Tuning a minibinder against archaeal TusB

The target is the sulfurtransferase complex subunit TusB from a Candidatus Bathyarchaeota archaeon. The site is a hydrophobic patch where a helix lies beside beta strands, with polar and charged residues around its rim. The binder has 72 residues. All structures and binding outcomes here are computed, and none is measured.

Target sequence: MNILGGVFLTDLLYFVTEKDPACITLASAHKNVDVGICLLQDAVYLGVQRQKDGAFNAAVKSGIPIYAAKRDVNLRGLEKLINSEIKLLDYSEIIDLVIKYNRVINM

Starting binder: DMNENRPLSEEEILRLIAELLREAGLSEEVREHLHLIALAFLKSEFGIGGITRSQIRKAVKFYVDKYRKENQ

Computed backbone of the complex, before any changes:
Amino acid sequence: MNILGGVFLTDLLYFVTEKDPACITLASAHKNVDVGICLLQDAVYLGVQRQKDGAFNAAVKSGIPIYAAKRDVNLRGLEKLINSEIKLLDYSEIIDLVIKYNRVINM
Amino acid sequence: DMNENRPLSEEEILRLIAELLREAGLSEEVREHLHLIALAFLKSEFGIGGITRSQIRKAVKFYVDKYRKENQ
């Protein structure tokens, strides 16, 4: 039995580039669509956990995978502050995400 | 050019985006970011199997011009 069949979250990937929590809320609003979120540039600040009831935590509780560009996190000094639920990716790994997801949207 | 409208392989797409960004004289950090953004746009608009050289040139030019305008 293939226990991984039908479980992959690969329909829609959002690239979020601005530190506006409404972007997370919008990305999380999909119904019956497997969504992922990749934080780029200043949007990596959205991954610094400050509120347990915020849009970021709601997305995590919904099972939405959240990625962030490791270079952008490091350039901003956020290595120790970034939420541990975020998967930090190098550039080539983010390219792999773009290819893996059915659609990728720049926000 | 006849080759400008032929769909490219994934390797060709990634290579051409990188070449055009390098020719624009941008730092590595900016090139990596714009590479991701341009690829995301191209995939979303045309599908990975429908991306041509002509579309890549237009997309890269758009994002480079936008970057330069915002950073003048």

On the target, the patch includes Phe15 and Leu40 from the strands and Tyr91, Ile94, Ile95, Val98 and Ile99 from the helix. Val104 and Asn106 lie on the last strand, while Gln41, Arg71 and Asp72 line the rim. The binder meets this surface mainly with its second helix. Each trial makes one change to the incumbent, meaning the best design so far.

H33E leaves the binder's predicted hold on the target looser than that of the starting design. The binder's His33 packs against target Leu40 and Gln41. Glutamate hydrogen bonds to Gln41 and touches Tyr91, but it also brings a negative charge close to the target's Asp72. That repulsion probably outweighs the new bond, and the histidine stays.

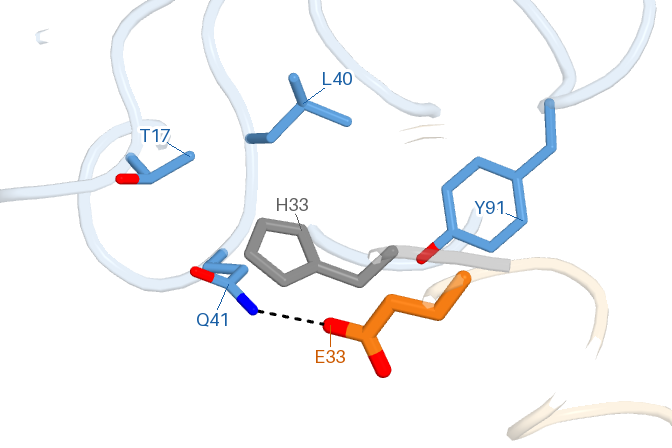
H33E near target Leu40, Gln41 and Tyr91, with the old side chain gray, the new one orange and target residues blue. Throughout, dashed lines are the polar contacts of just the one model drawn; the text follows the consensus of the predictions, so the two can differ.

The E29I form is predicted to perform on a par with the incumbent. The binder's Glu29 touches target Leu75 and sits near the like charge of Asp72, whereas isoleucine packs against Arg71. Removing the charge brings no clear benefit, so Glu29 remains.

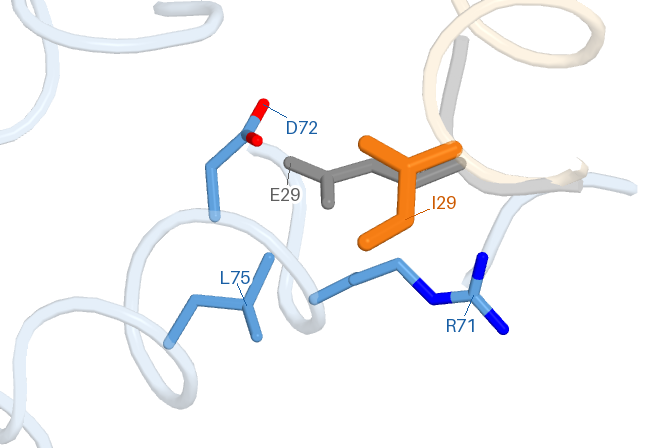
E29I with target Arg71, Asp72 and Leu75.

Judged against the incumbent, the L36V variant has a firmer modelled hold and takes its place. Valine meets the same target residues as leucine: Phe15, Tyr91, Ile94 and Ile95. Nearby, the binder's Glu29 moves away from Asp72 and takes over from Glu28 in pairing with target Arg71, and its His33 gains a hydrogen bond to Gln41. The shorter side chain may let the helix settle better into the patch.

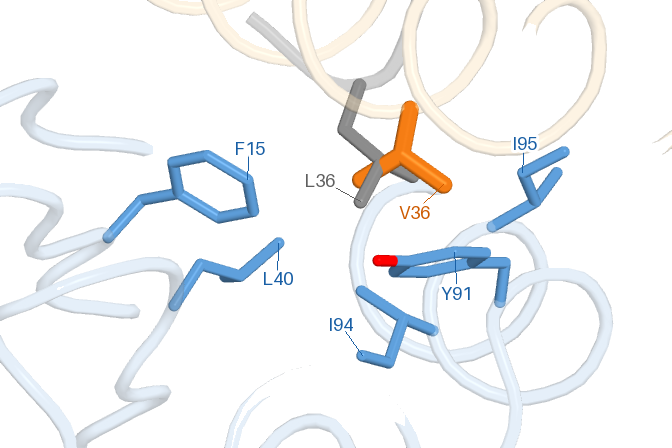
L36V among target Phe15, Tyr91, Ile94 and Ile95.

E29R leaves the predicted grip far looser and is dropped. The binder's Glu29 now forms a salt bridge with target Arg71, while arginine gives that up and rests on Leu75. The binder's Glu32 picks up the bridge, but its Ile37 loses target Phe15 and its Leu39 loses Ile99. Repulsion between the arginines plausibly shifts the helix.

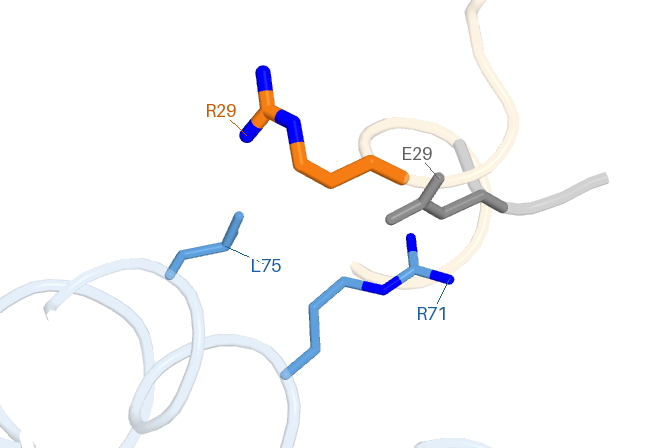
E29R with target Arg71 and Leu75.

The S44G form performs better than the incumbent in the model and is carried forward alongside Val36. The binder's Ser44 packs on target Val104 and hydrogen bonds to the backbone of Val104 and Asn106. Glycine only grazes them, but the binder's Ala40 gains a backbone hydrogen bond with Asn106. Although glycine usually costs a helix some stability, here it seems to allow a closer approach to the target's strand.

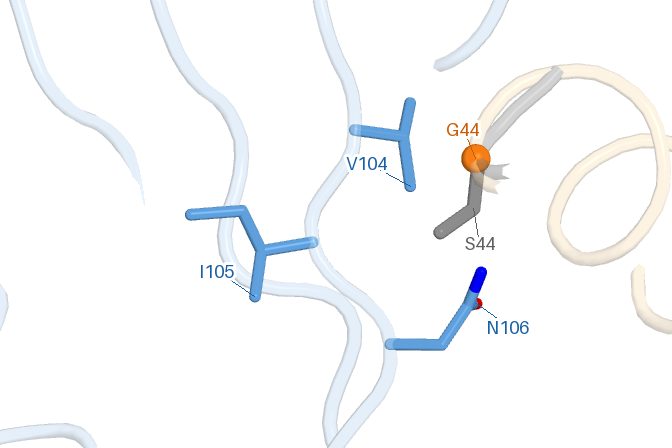
S44G beside target Val104, Ile105 and Asn106.

The K43Q variant's expected hold is far looser than the incumbent's, so lysine stays. The binder's Lys43 hydrogen bonds to the backbone of target Val98, Ile99 and Tyr101. Glutamine still packs on Val98 and Val104, but of those bonds it keeps only the one to Tyr101. The end of a helix exposes carbonyl oxygens, which a positively charged amine probably caps much better than a neutral amide.

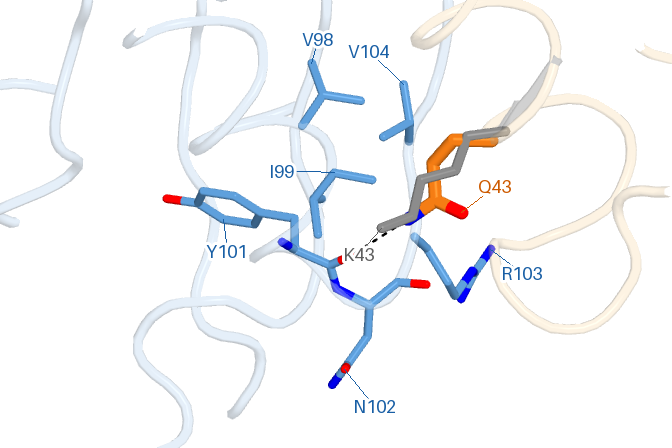
K43Q with target Val98, Ile99, Tyr101 and Val104.

H33F leaves the computed hold about as it was, and the incumbent stands. Phenylalanine packs against target Gln41 and Tyr91 just as the binder's His33 does, but cannot hydrogen bond to Gln41. Since glutamate makes that bond and fares worse, a neutral ring appears to matter more here than the bond.

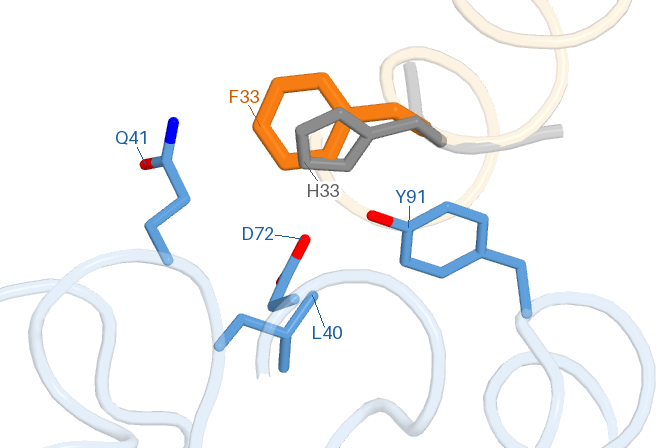
H33F with target Leu40, Gln41 and Tyr91.

The E29K form is predicted to do far worse than the incumbent and is discarded. The binder gives up its salt bridge to target Arg71, and the model finds no reliable placement for it, so there are no new contacts to read. As with arginine, a positive charge facing Arg71 is the likely problem.

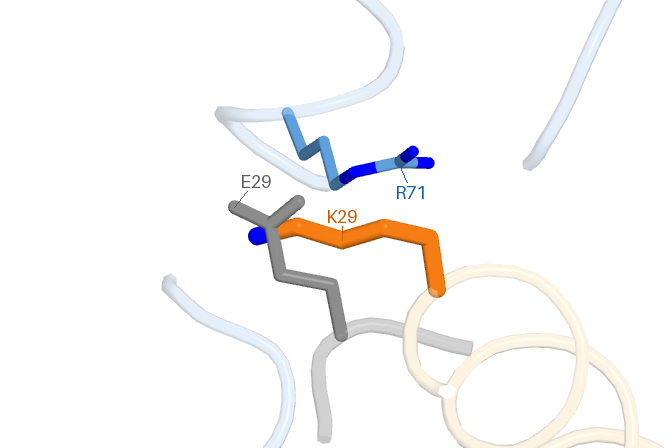
E29K with target Arg71.

Against the incumbent, G44W has a far looser predicted hold, and glycine is retained. The binder's Gly44 lies just off target Val104 and Asn106, and with tryptophan there, no trustworthy complex emerges. Presumably the large ring has nowhere to go between helix and strand.

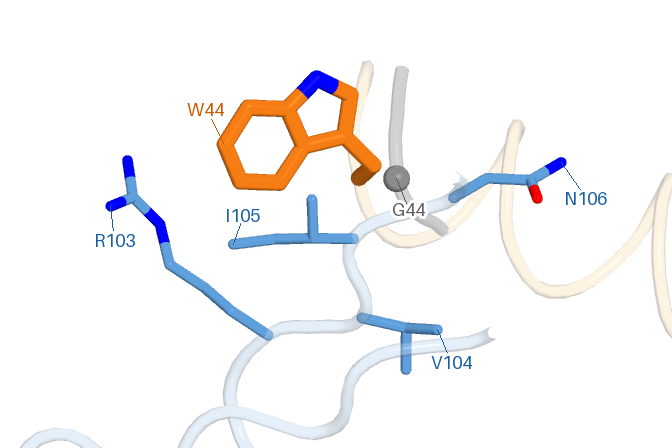
G44W beside target Val104, Ile105 and Asn106.

H35L leaves the modelled grip essentially unchanged and is not adopted. Both histidine and leucine at this binder position pack on target Ile95. A greasier side chain adds no new partner, which suggests that this spot is fairly permissive.

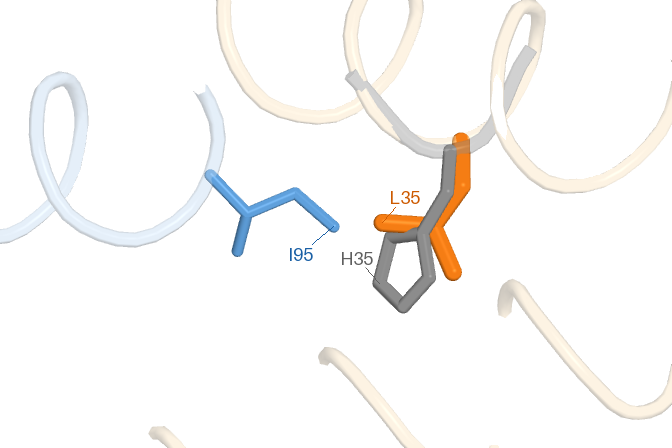
H35L with target Ile95.

The G44N form performs far worse than the incumbent in the prediction and is set aside. Unlike glycine, asparagine packs on target Val104 and hydrogen bonds to its backbone. Yet the binder's Glu29 loses its bridge to Arg71 and ends up near Asp72, and its His33 and Leu39 lose target Tyr91 and Ile99. Making room for the side chain seems to displace the helix along its length.

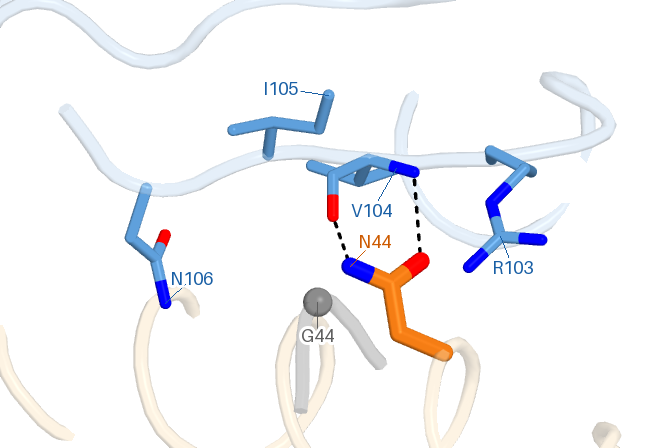
G44N beside target Val104, Ile105 and Asn106.

The E29D variant's computed hold is neither firmer nor looser, so glutamate stays. The shorter aspartate still touches target Arg71 but no longer forms the salt bridge. Together with the earlier isoleucine result, this suggests that the bridge is dispensable and that what counts at binder position 29 is avoiding positive charge.

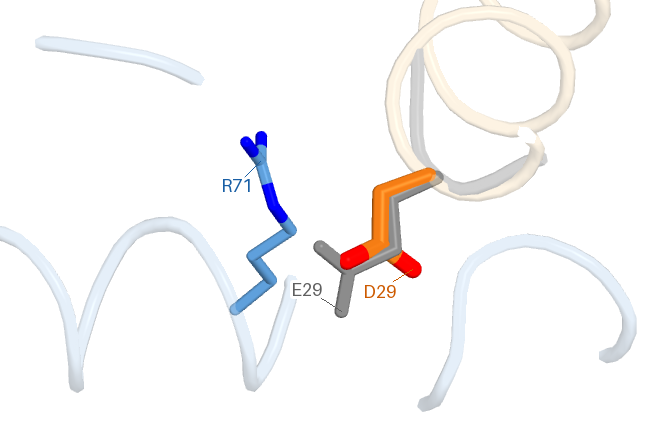
E29D with target Arg71.

A40V leaves the predicted hold far looser and is rejected. The binder's Ala40 packs on target Phe15 and makes the backbone hydrogen bond with Asn106. With valine, the model cannot dock the binder convincingly. A branched side chain is probably too bulky where the two chains come this close.

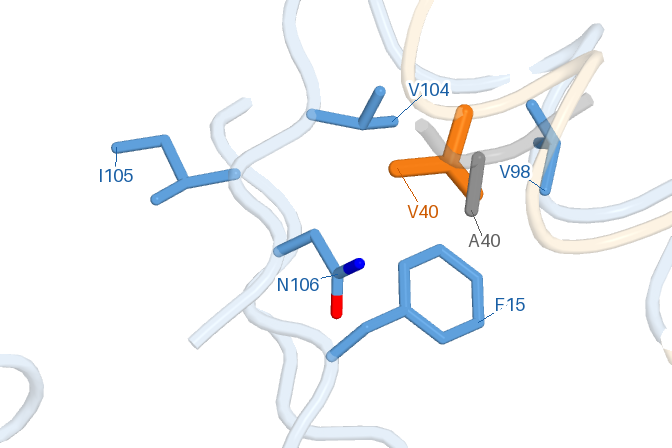
A40V with target Phe15, Val104 and Asn106.

The I37S form is expected to perform far worse than the incumbent, which stays in place. The binder's Ile37 packs against target Phe15, while serine makes no consistent contact with the target. A small polar group likely leaves that part of the hydrophobic patch uncovered.

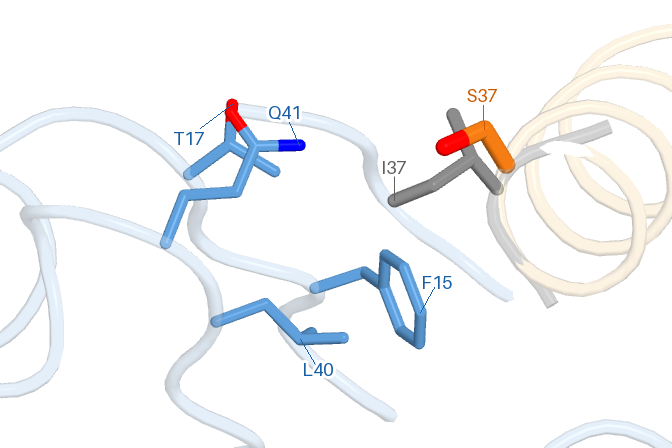
I37S with target Phe15, Thr17, Leu40 and Gln41.

Compared with the incumbent, F41I has a far looser modelled grip and is not kept. Phenylalanine and isoleucine at this binder position both only brush target Asn106, so the contacts do not explain the loss. The ring might support the binder's own fold, but that is a guess.

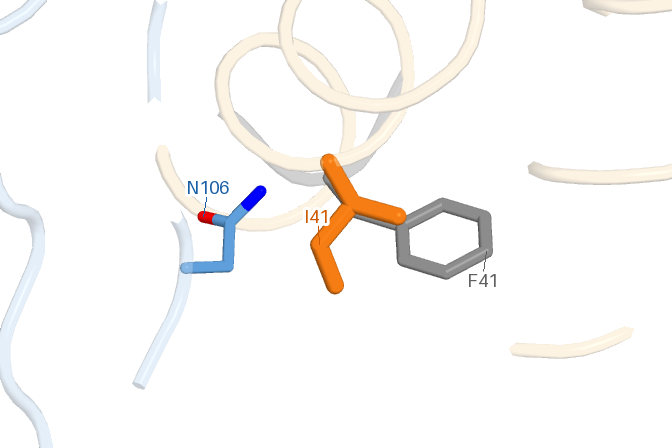
F41I with target Asn106.

V36M leaves the computed hold far looser, and valine remains. Methionine keeps the contacts that the binder's Val36 makes with target Tyr91, Ile94 and Ile95, but trades Phe15 for Leu40. With valine also ahead of leucine, the pocket appears to prefer a compact hydrophobic side chain to a longer one.

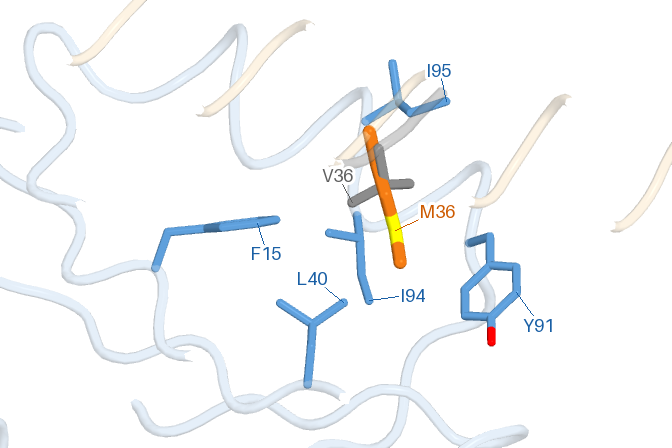
V36M among target Phe15, Leu40, Tyr91, Ile94 and Ile95.

The G44A form fares far worse than the incumbent in the model and is dropped. Alanine adds just a methyl group where the binder's glycine skims target Val104 and Asn106, yet no dependable binding arrangement results. Serine and asparagine can at least offset their bulk with hydrogen bonds, which a methyl cannot do.

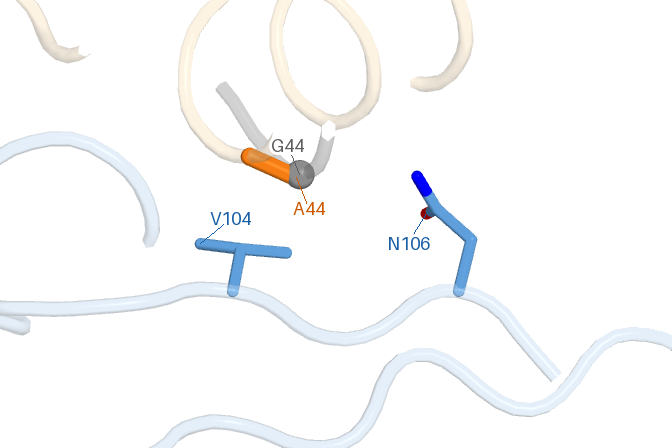
G44A beside target Val104 and Asn106.

The G44Q variant's predicted hold is far looser than the incumbent's, so Gly44 stays. Glutamine adds packing on target Val104 and Ile105 and a hydrogen bond to the Asn106 backbone. In exchange, the binder's Ala40 loses its own bond to Asn106, its Leu39 loses Ile99, and its Glu29 loses the bridge to Arg71. Again, local gains seem to come at the expense of how the whole helix sits.

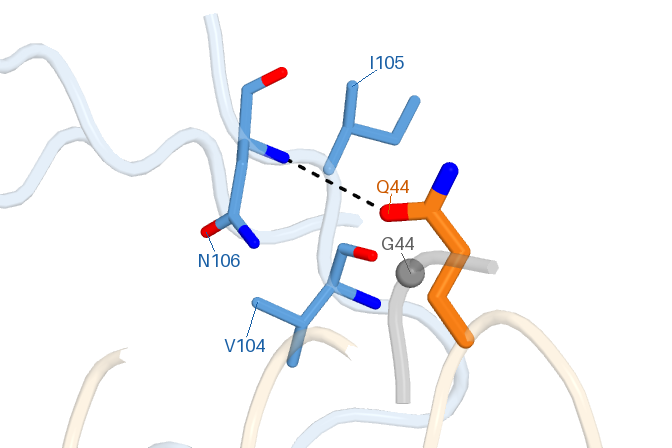
G44Q beside target Val104, Ile105 and Asn106.

I37L leaves the predicted hold tighter and becomes the incumbent. Leucine at this binder position packs on target Phe15 as isoleucine does, so the contacts alone do not account for the gain. Leucine keeps the hydrophobic bulk that serine lacks, and its different branching may suit the ring or the binder's helix better.

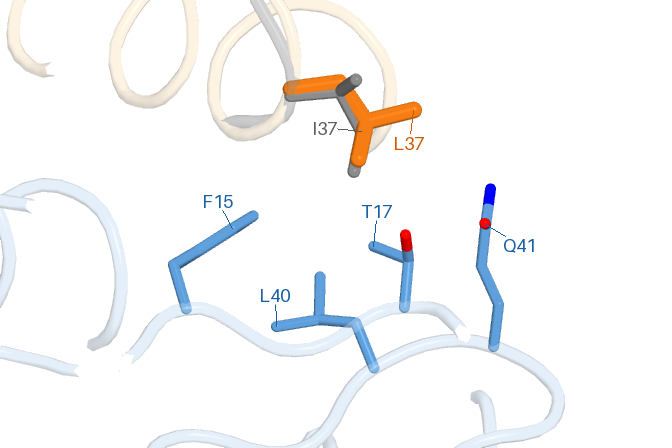
I37L with target Phe15, Thr17, Leu40 and Gln41.

The best design overall combines L36V, S44G and I37L. It is predicted to bind far better than the starting design, and its interface is modelled with confidence.

Final binder: DMNENRPLSEEEILRLIAELLREAGLSEEVREHLHVLALAFLKGEFGIGGITRSQIRKAVKFYVDKYRKENQ

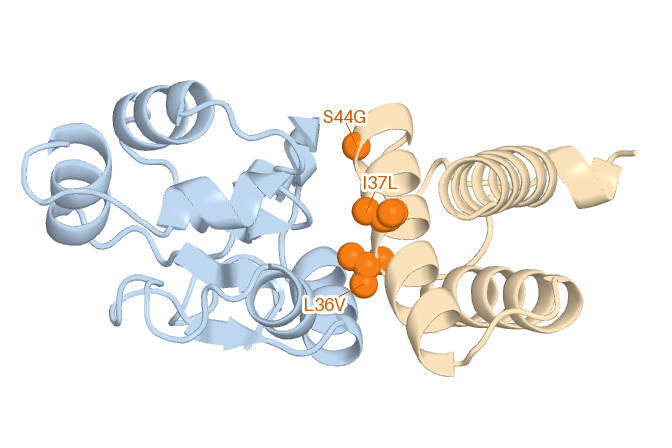
The final complex, with the target pale blue, the binder pale orange and the side chains that differ from the start as orange spheres.

For this target, the predictions favor a helix that lies close against the hydrophobic patch, carried by binder positions 36, 37, 40, 43 and 44. They favor a compact valine at 36 among target Phe15, Tyr91, Ile94 and Ile95, and a leucine at 37 over Phe15. Beside the target's last strand, they favor alanine at 40 and glycine at 44, which beats every alternative tried there. Lysine at 43 suits the backbone carbonyls at the end of the target's helix. The binder's Leu39, never varied, covers target Ile95, Val98 and Ile99, and its Phe41 is worth keeping although the reason is unclear.

The rim looks more forgiving, accepting acidic or hydrophobic side chains at binder position 29, histidine or phenylalanine at 33, and histidine or leucine at 35. The predictions argue against positive charge at 29 facing target Arg71, negative charge at 33 near Asp72, a small polar residue at 37, and extra bulk at 36, 40 or 44, even when it brings new contacts.